Interviewer: What surface of the target does the binder cover?

Designer: A patch of short strands and connecting loops on a Rho termination factor N-terminal domain-containing protein, where glycines and prolines mix with charged side chains. Every structure and binding outcome here comes from modeling, not measurement.

Interviewer: The target sequence is: MKVKNITNGPKGVNSVDGPVEIGPGETVDVEMSEAEVASSKRMKWFEFSGSAASASDDDQPKTAAEVLEIAKDQNVQFMTFKAAASKLLGDKTPSKKDEIIAALEDLATKP

The binder, an antibody Fv, starts as: VH: QVQLQQPGAELVKPGTSMKLSCKASGYTLDDYYIHWVKQRPGQGLEWIGMINAKNGNTKYNENFKSKATLTVDKSSSTAYMQFSSLTSEDSAVYYCVRRRAYYTYREYYVDYWGQGTTLTVSS VL: DIVLTQSPASLAVSLGQRATISCRASESLSFSIIIALHWYQQKPGQPPKLLIFRASNLASGIPVRFSGSGSRTDFTLTINPVEADDVATYYCHQYAELPYTFGSGTKLEIK

The predicted pose of the binder on its target:
Amino acid sequence: MKVKNITNGPKGVNSVDGPVEIGPGETVDVEMSEAEVASSKRMKWFEFSGSAASASDDDQPKTAAEVLEIAKDQNVQFMTFKAAASKLLGDKTPSKKDEIIAALEDLATKP
Amino acid sequence: QVQLQQPGAELVKPGTSMKLSCKASGYTLDDYYIHWVKQRPGQGLEWIGMINAKNGNTKYNENFKSKATLTVDKSSSTAYMQFSSLTSEDSAVYYCVRRRAYYTYREYYVDYWGQGTTLTVSS
Amino acid sequence: DIVLTQSPASLAVSLGQRATISCRASESLSFSIIIALHWYQQKPGQPPKLLIFRASNLASGIPVRFSGSGSRTDFTLTINPVEADDVATYYCHQYAELPYTFGSGTKLEIK
Repeated sequence: MKVKNITNGPKGVNSVDGPVEIGPGETVDVEMSEAEVASSKRMKWFEFSGSAASASDDDQPKTAAEVLEIAKDQNVQFMTFKAAASKLLGDKTPSKKDEIIAALEDLATKP
Repeated sequence: QVQLQQPGAELVKPGTSMKLSCKASGYTLDDYYIHWVKQRPGQGLEWIGMINAKNGNTKYNENFKSKATLTVDKSSSTAYMQFSSLTSEDSAVYYCVRRRAYYTYREYYVDYWGQGTTLTVSS
Repeated sequence: DIVLTQSPASLAVSLGQRATISCRASESLSFSIIIALHWYQQKPGQPPKLLIFRASNLASGIPVRFSGSGSRTDFTLTINPVEADDVATYYCHQYAELPYTFGSGTKLEIK
């Protein structure tokens, strides 16, 4: 679901993965329960787009090389990196960052 | 690694216009804003405005709206602040600052500050 | 515009003691799940450095002797124990509503 903050200050929504702070005028794709959507609509701070198909070019599955680039970004938390890696490595995804990087490097170099 | 590069100093005459640059380098997968902050010598900080680096959307402090224009060149990853008709009141250090357009609760806030450009407007 | 009033304007503290810096906002900075206040440290000739985000969260790489507290309109930065490296000017900063603003600053010195 796309959520646009139409106000002049940051506003928060409760996603299924925890709170999200959305900057003024920004649109963010977040997953929210129906109850949270209803609660957030009462505040009148947001415009909601009910597109379940939030598939854009940005939503294409990431390659191993693209996920490895995430590991280099100091702004990205480990849990975000691990979640992206898990889509490629599955339930065998290691718990340590350097092990995840090694597994992705092996995947990226496969002919 | 994200870096913001600004010229160290600029000396200009009153009544001219000029453009301050802020070159971003590094790799990121999220949306971000470039903010501009003014600091006169020995004084506090004033927020001028911000520009979304992906789409060019701007927000201004009303006090600077007639003085400054914010732009971004996506091909060079460079943000600009253009002054109209400079006066001695514009003499200050100008910082550019990178911040994300949104944060999850579990993420650390990280901002990156340029070293600042010292602008001197003198006759 | 939201005005941030810092007190004191300057502060002299002995090494090893506690420093307490106050920031009062003219309007609430607390909105739902967001407390839109940061604390910055600035040394001469340098840009400001983020210390505390969202009132109470320690920024990456900042020593635990820095802490922040408060909500709505009343906020406090505490440095305990004060060390020589803490000689600087400290600013609170709000991003709750455009235009964003900074406090007037508090200069910390060692007795």

How do we name residues?

Designer: Binder residues carry HC or LC, for heavy or light chain, and are numbered sequentially along each. Unprefixed residues are the target's. Each candidate is compared with the template, the best design so far.

Interviewer: We begin with HC D30L/Y103M, in CDR-H1 and CDR-H3. What do the old residues touch?

Designer: The starting design has no reliable pose, so we can't say. The pair is predicted to leave binding about the same. Trading a charge and a ring for hydrophobic side chains settles no pose, and the template stays.

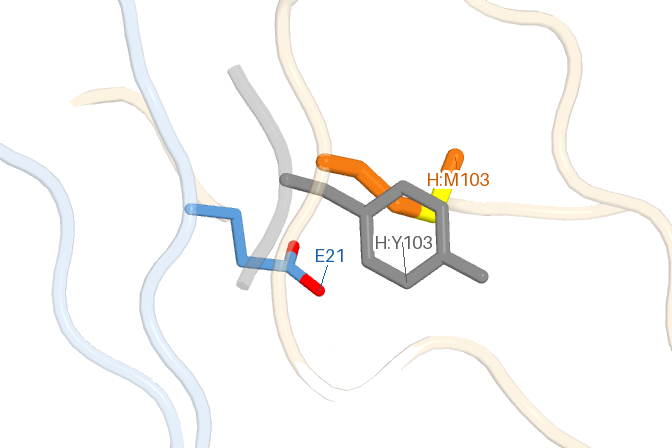
HC Y103M near target E21, with the old side chain gray, the new one orange and target residues blue. Dashes in these pictures mark polar contacts in a single prediction; some don't hold up in repeat predictions, and the text doesn't count them.

Interviewer: What about HC Y109S/Y112L, both in CDR-H3?

Designer: Neither tyrosine has known partners. Replacing them is computed to be neutral, and the placement remains uncertain.

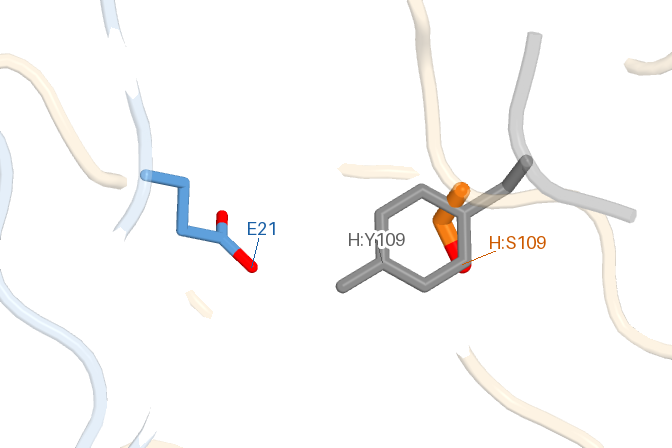
HC Y109S near target E21.

Interviewer: And HC Y33F, which removes a hydroxyl in CDR-H1?

Designer: Again there are no contacts to start from. No real change in binding is predicted, and without a pose that says little about the hydroxyl.

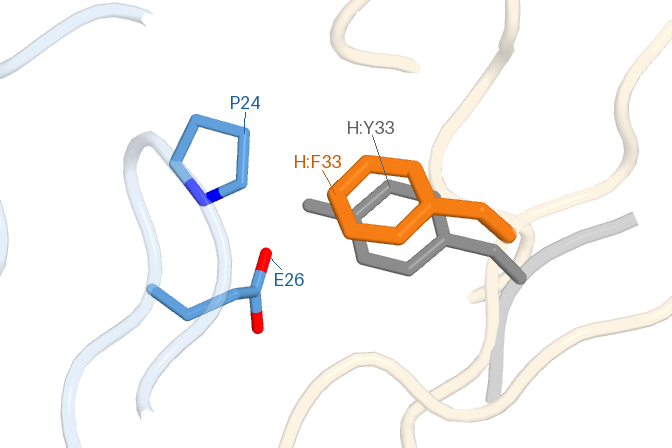
HC Y33F near target P24 and E26.

Interviewer: How does HC T28H/R106K fare?

Designer: These CDR-H1 and CDR-H3 residues have no assignable contacts either. Adding an imidazole and exchanging one positive side chain for another is predicted neither to stabilize nor to destabilize the complex, which remains unresolved.

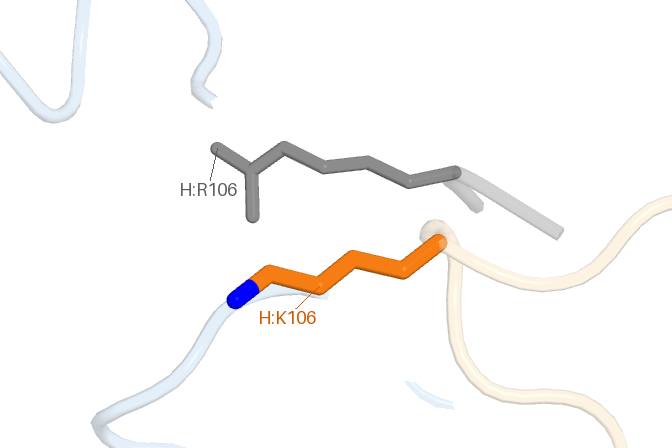
HC R106K, with no target residue close enough to be drawn.

Interviewer: HC D31T removes a negative charge from CDR-H1. Does it matter?

Designer: The aspartate's partners are unknown, and the mutation is computed to be neutral. No convincing pose appears, so the starting design remains the template.

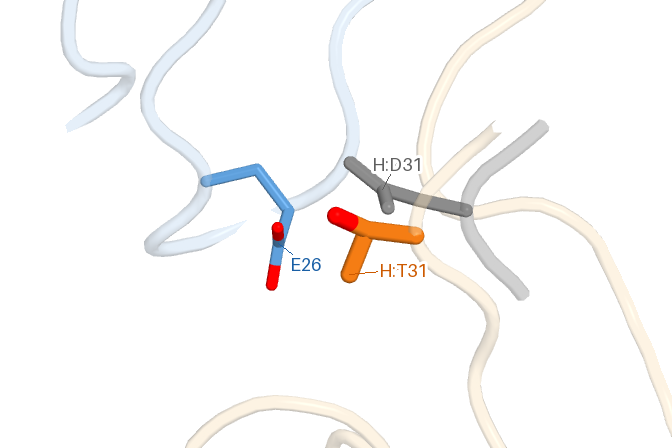
HC D31T near target E26.

Interviewer: What does LC I33F do in CDR-L1?

Designer: The isoleucine has no dependable position against the target. The mutation is predicted to stabilize the complex, and this candidate becomes the template. A pose emerges with LC F33 resting on G12, P19, V20 and E21. Glycine leaves the strand's backbone exposed, and a flat ring probably covers that and the neighboring proline and valine better than a branched side chain can.

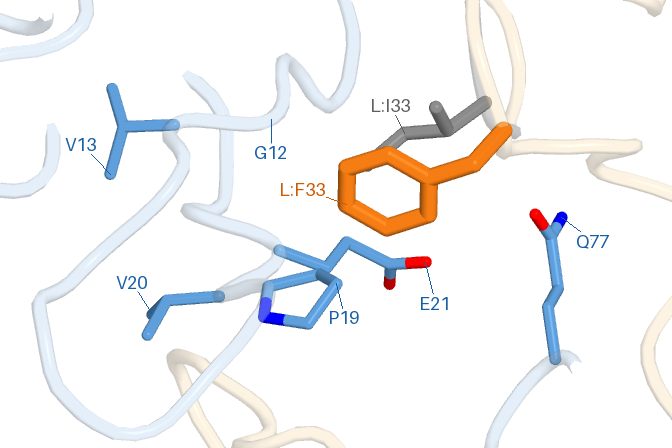
LC I33F with target G12, V13, P19, V20, E21 and Q77.

Interviewer: Next is HC Y105S with LC I34F. What is there beforehand?

Designer: HC Y105, in CDR-H3, lies against G18 and P19 and makes a backbone hydrogen bond with P19. LC I34, in CDR-L1, contacts P10, K11 and E21. Predicted binding hardly moves, so neither mutation is kept.

The serine retains the backbone bond and P19 contact. The pose shifts, putting LC F34 on P19, V20 and E21, while LC F33 leaves E21. LC S32 gains a hydrogen bond to the G12 backbone, but HC D31 nears the like-charged E26. Gains and losses may cancel.

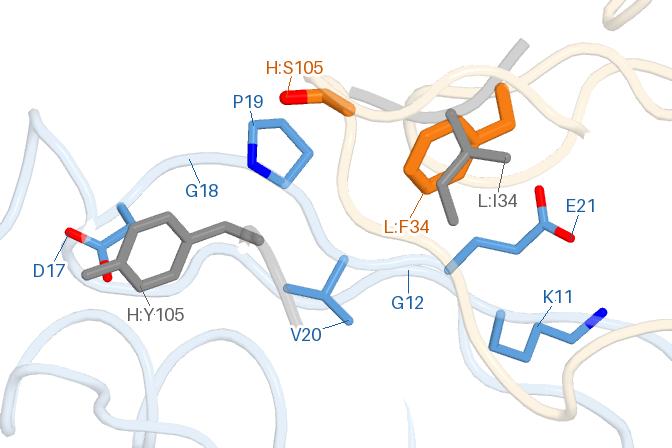
LC I34F and HC Y105S with target K11, G12 and D17 through E21.

Interviewer: And LC I34F alone?

Designer: Starting from the same isoleucine on P10, K11 and E21, it is computed to be neutral, and the template stands. The pose again shifts, with the ring on P19, V20 and E21. LC F31 gains packing on K11 and E21, and LC S32 bonds to G12, but LC F33 loses E21. The neighboring rings seem to share out much the same surface.

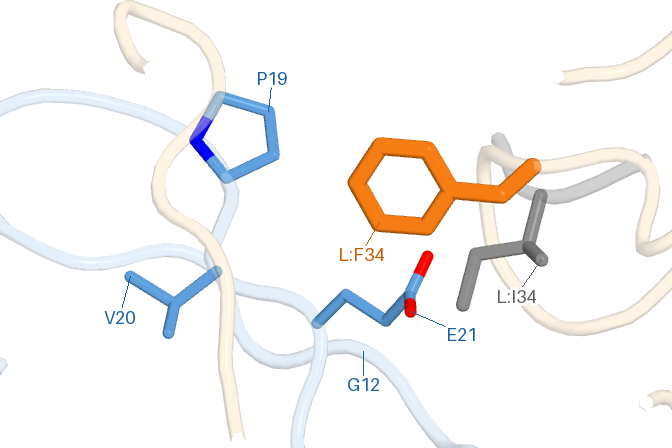
LC I34F with target G12, P19, V20 and E21.

Interviewer: What happens with LC R54N, in CDR-L2?

Designer: The arginine forms a salt bridge with E21. Replacing it is predicted to leave the complex about as stable, and it isn't carried forward. The asparagine finds no lasting partner, the pose moves, and LC Y95 loses its hydrogen bond to E21, while HC Y103 settles against that glutamate. Perhaps the new packing compensates, or water weakens those polar contacts anyway.

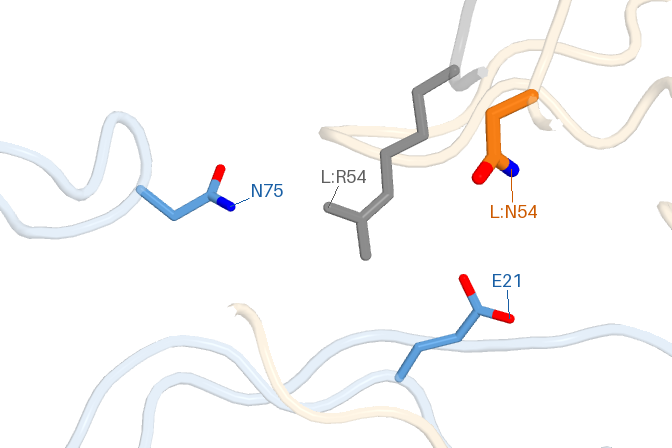
LC R54N with target E21 and N75.

Interviewer: Now LC F31I, back in CDR-L1?

Designer: The phenylalanine only grazes K11. Isoleucine is predicted to boost binding and joins LC F33 in the template. It nestles against K11 and W45, although LC F33 gives up E21. The more compact side chain likely fits better between the lysine's hydrocarbon stem and the tryptophan ring.

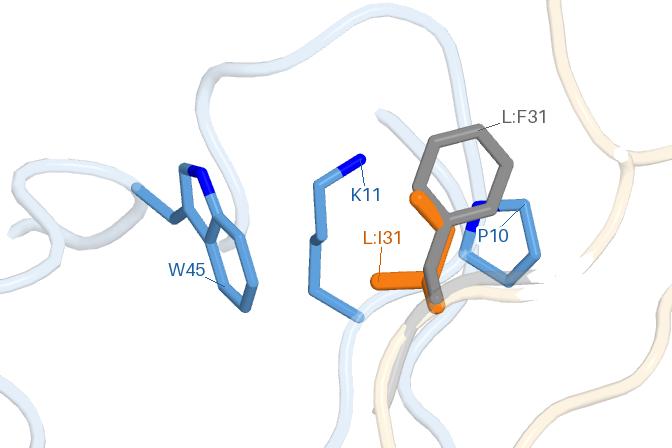
LC F31I with target P10, K11 and W45.

Interviewer: What about HC Y103S with LC A36I?

Designer: HC Y103 makes a backbone hydrogen bond with E21, and LC A36, in CDR-L1, just brushes P10. The pair is predicted to destabilize the complex severely and is dropped. No reliable pose survives. Serine could make the same backbone bond, but losing the ring may loosen CDR-H3, or isoleucine may crowd P10. We can't separate the effects.

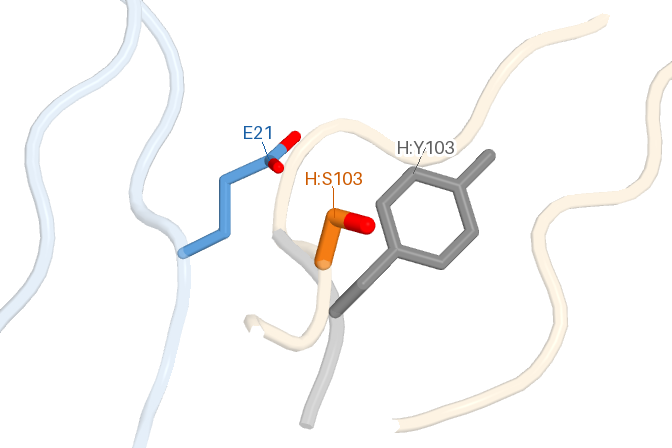
HC Y103S near target E21.

Interviewer: And HC Y102F with LC A96D?

Designer: HC Y102, in CDR-H3, leans on V28, while LC A96, in CDR-L3, skims N8, G9 and P10. This candidate is computed to be unfavorable, so the template holds. The phenylalanine keeps V28, and the aspartate makes only glancing contacts, now including K11. LC S32 reaches W45 and LC F33 reaches V13 and N14, but LC I31 loses K11 and LC L98 loses P24. A charge without a firm partner may be costly, though the missing hydroxyl could also matter.

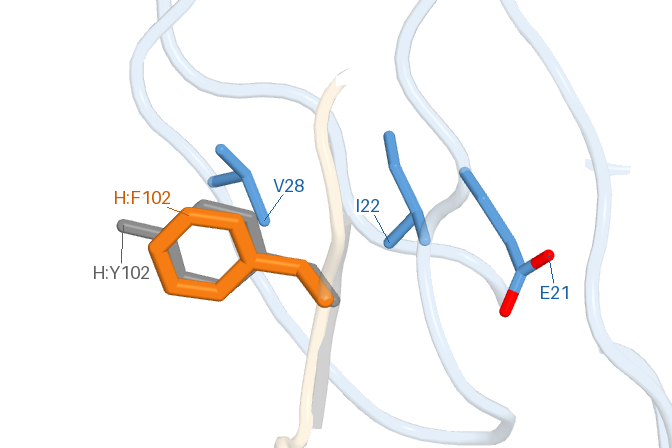
HC Y102F with target E21, I22 and V28.

Interviewer: How does LC Y95L do in CDR-L3?

Designer: The tyrosine presses on P10 and E21 and hydrogen-bonds to E21. Leucine is predicted to diminish binding and isn't kept. It scarcely reaches P10, and new packing of HC Y103 on E21 doesn't make up the difference. Since LC R54N loses the same hydrogen bond without a predicted penalty, the ring's packing may matter more. Aromatic faces generally suit proline.

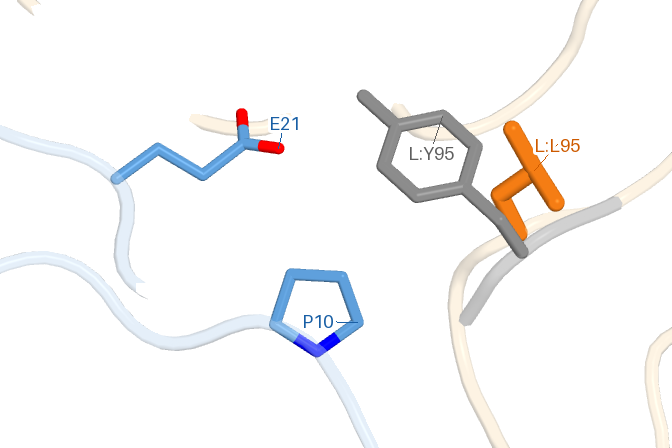
LC Y95L with target P10 and E21.

Interviewer: What about LC I34F/L98V?

Designer: LC I34 contacts P10, K11 and E21. LC L98, in CDR-L3, touches N8 and P24 and shares a backbone hydrogen bond with N8. Together the mutations are predicted to boost binding greatly, giving a new template.

LC F34 lies on P10 and E21, and the valine keeps its N8 contacts but releases P24. In CDR-H2, HC M50 now meets P24, HC N52 rests on E26, and HC N55 hydrogen-bonds to E26. LC I31 loses W45, and LC Y95 loses E21. The shorter valine may let the heavy chain close in, but it is never tested alone, and LC I34F is computed to be neutral only on an earlier template. The credit belongs to the pair.

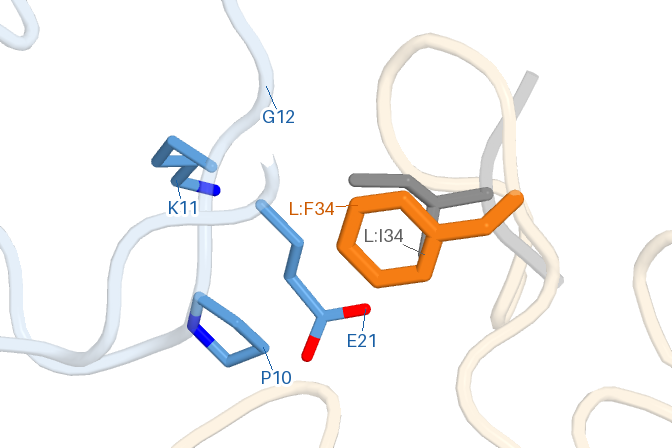
LC I34F with target P10, K11, G12 and E21.

Interviewer: Which design is best overall?

Designer: That one, carrying LC F31I/I33F/I34F/L98V. It is predicted to bind far better than the start, with moderate confidence in the interface.

Its sequence is: VH: QVQLQQPGAELVKPGTSMKLSCKASGYTLDDYYIHWVKQRPGQGLEWIGMINAKNGNTKYNENFKSKATLTVDKSSSTAYMQFSSLTSEDSAVYYCVRRRAYYTYREYYVDYWGQGTTLTVSS VL: DIVLTQSPASLAVSLGQRATISCRASESLSISFFIALHWYQQKPGQPPKLLIFRASNLASGIPVRFSGSGSRTDFTLTINPVEADDVATYYCHQYAEVPYTFGSGTKLEIK

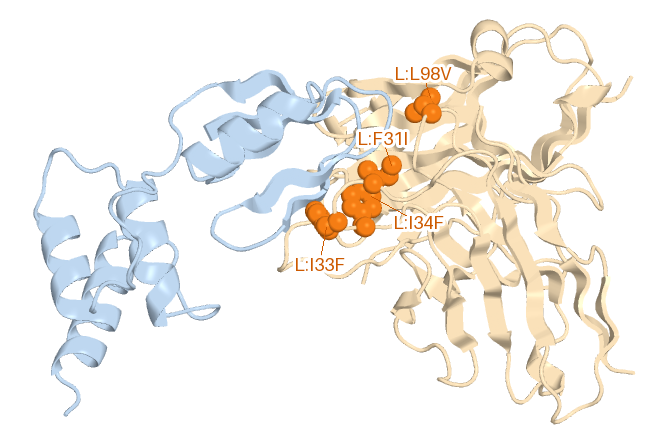
The whole final complex, with the target pale blue, the binder pale orange and the mutated side chains as orange spheres.

Interviewer: So what does this target want?

Designer: The predictions favor an aromatic ring at LC 33 over G12, P19 and V20, a compact hydrophobic residue at LC 31 against K11, and tyrosine at LC 95 on P10. They favor LC F34 and LC V98 together.

The modeled interface also uses backbone hydrogen bonds, from LC V98 to N8, HC A101 to G23 and HC Y103 to E21. Polar side chains at HC Y33, N52, N55 and N57 bond to E26, though their individual worth is untested in this pose. The LC R54 salt bridge looks dispensable on the template where it is tried.

The predictions argue against leucine at LC 95, phenylalanine at LC 31, and the pairings of HC Y102F with LC A96D and, above all, HC Y103S with LC A36I.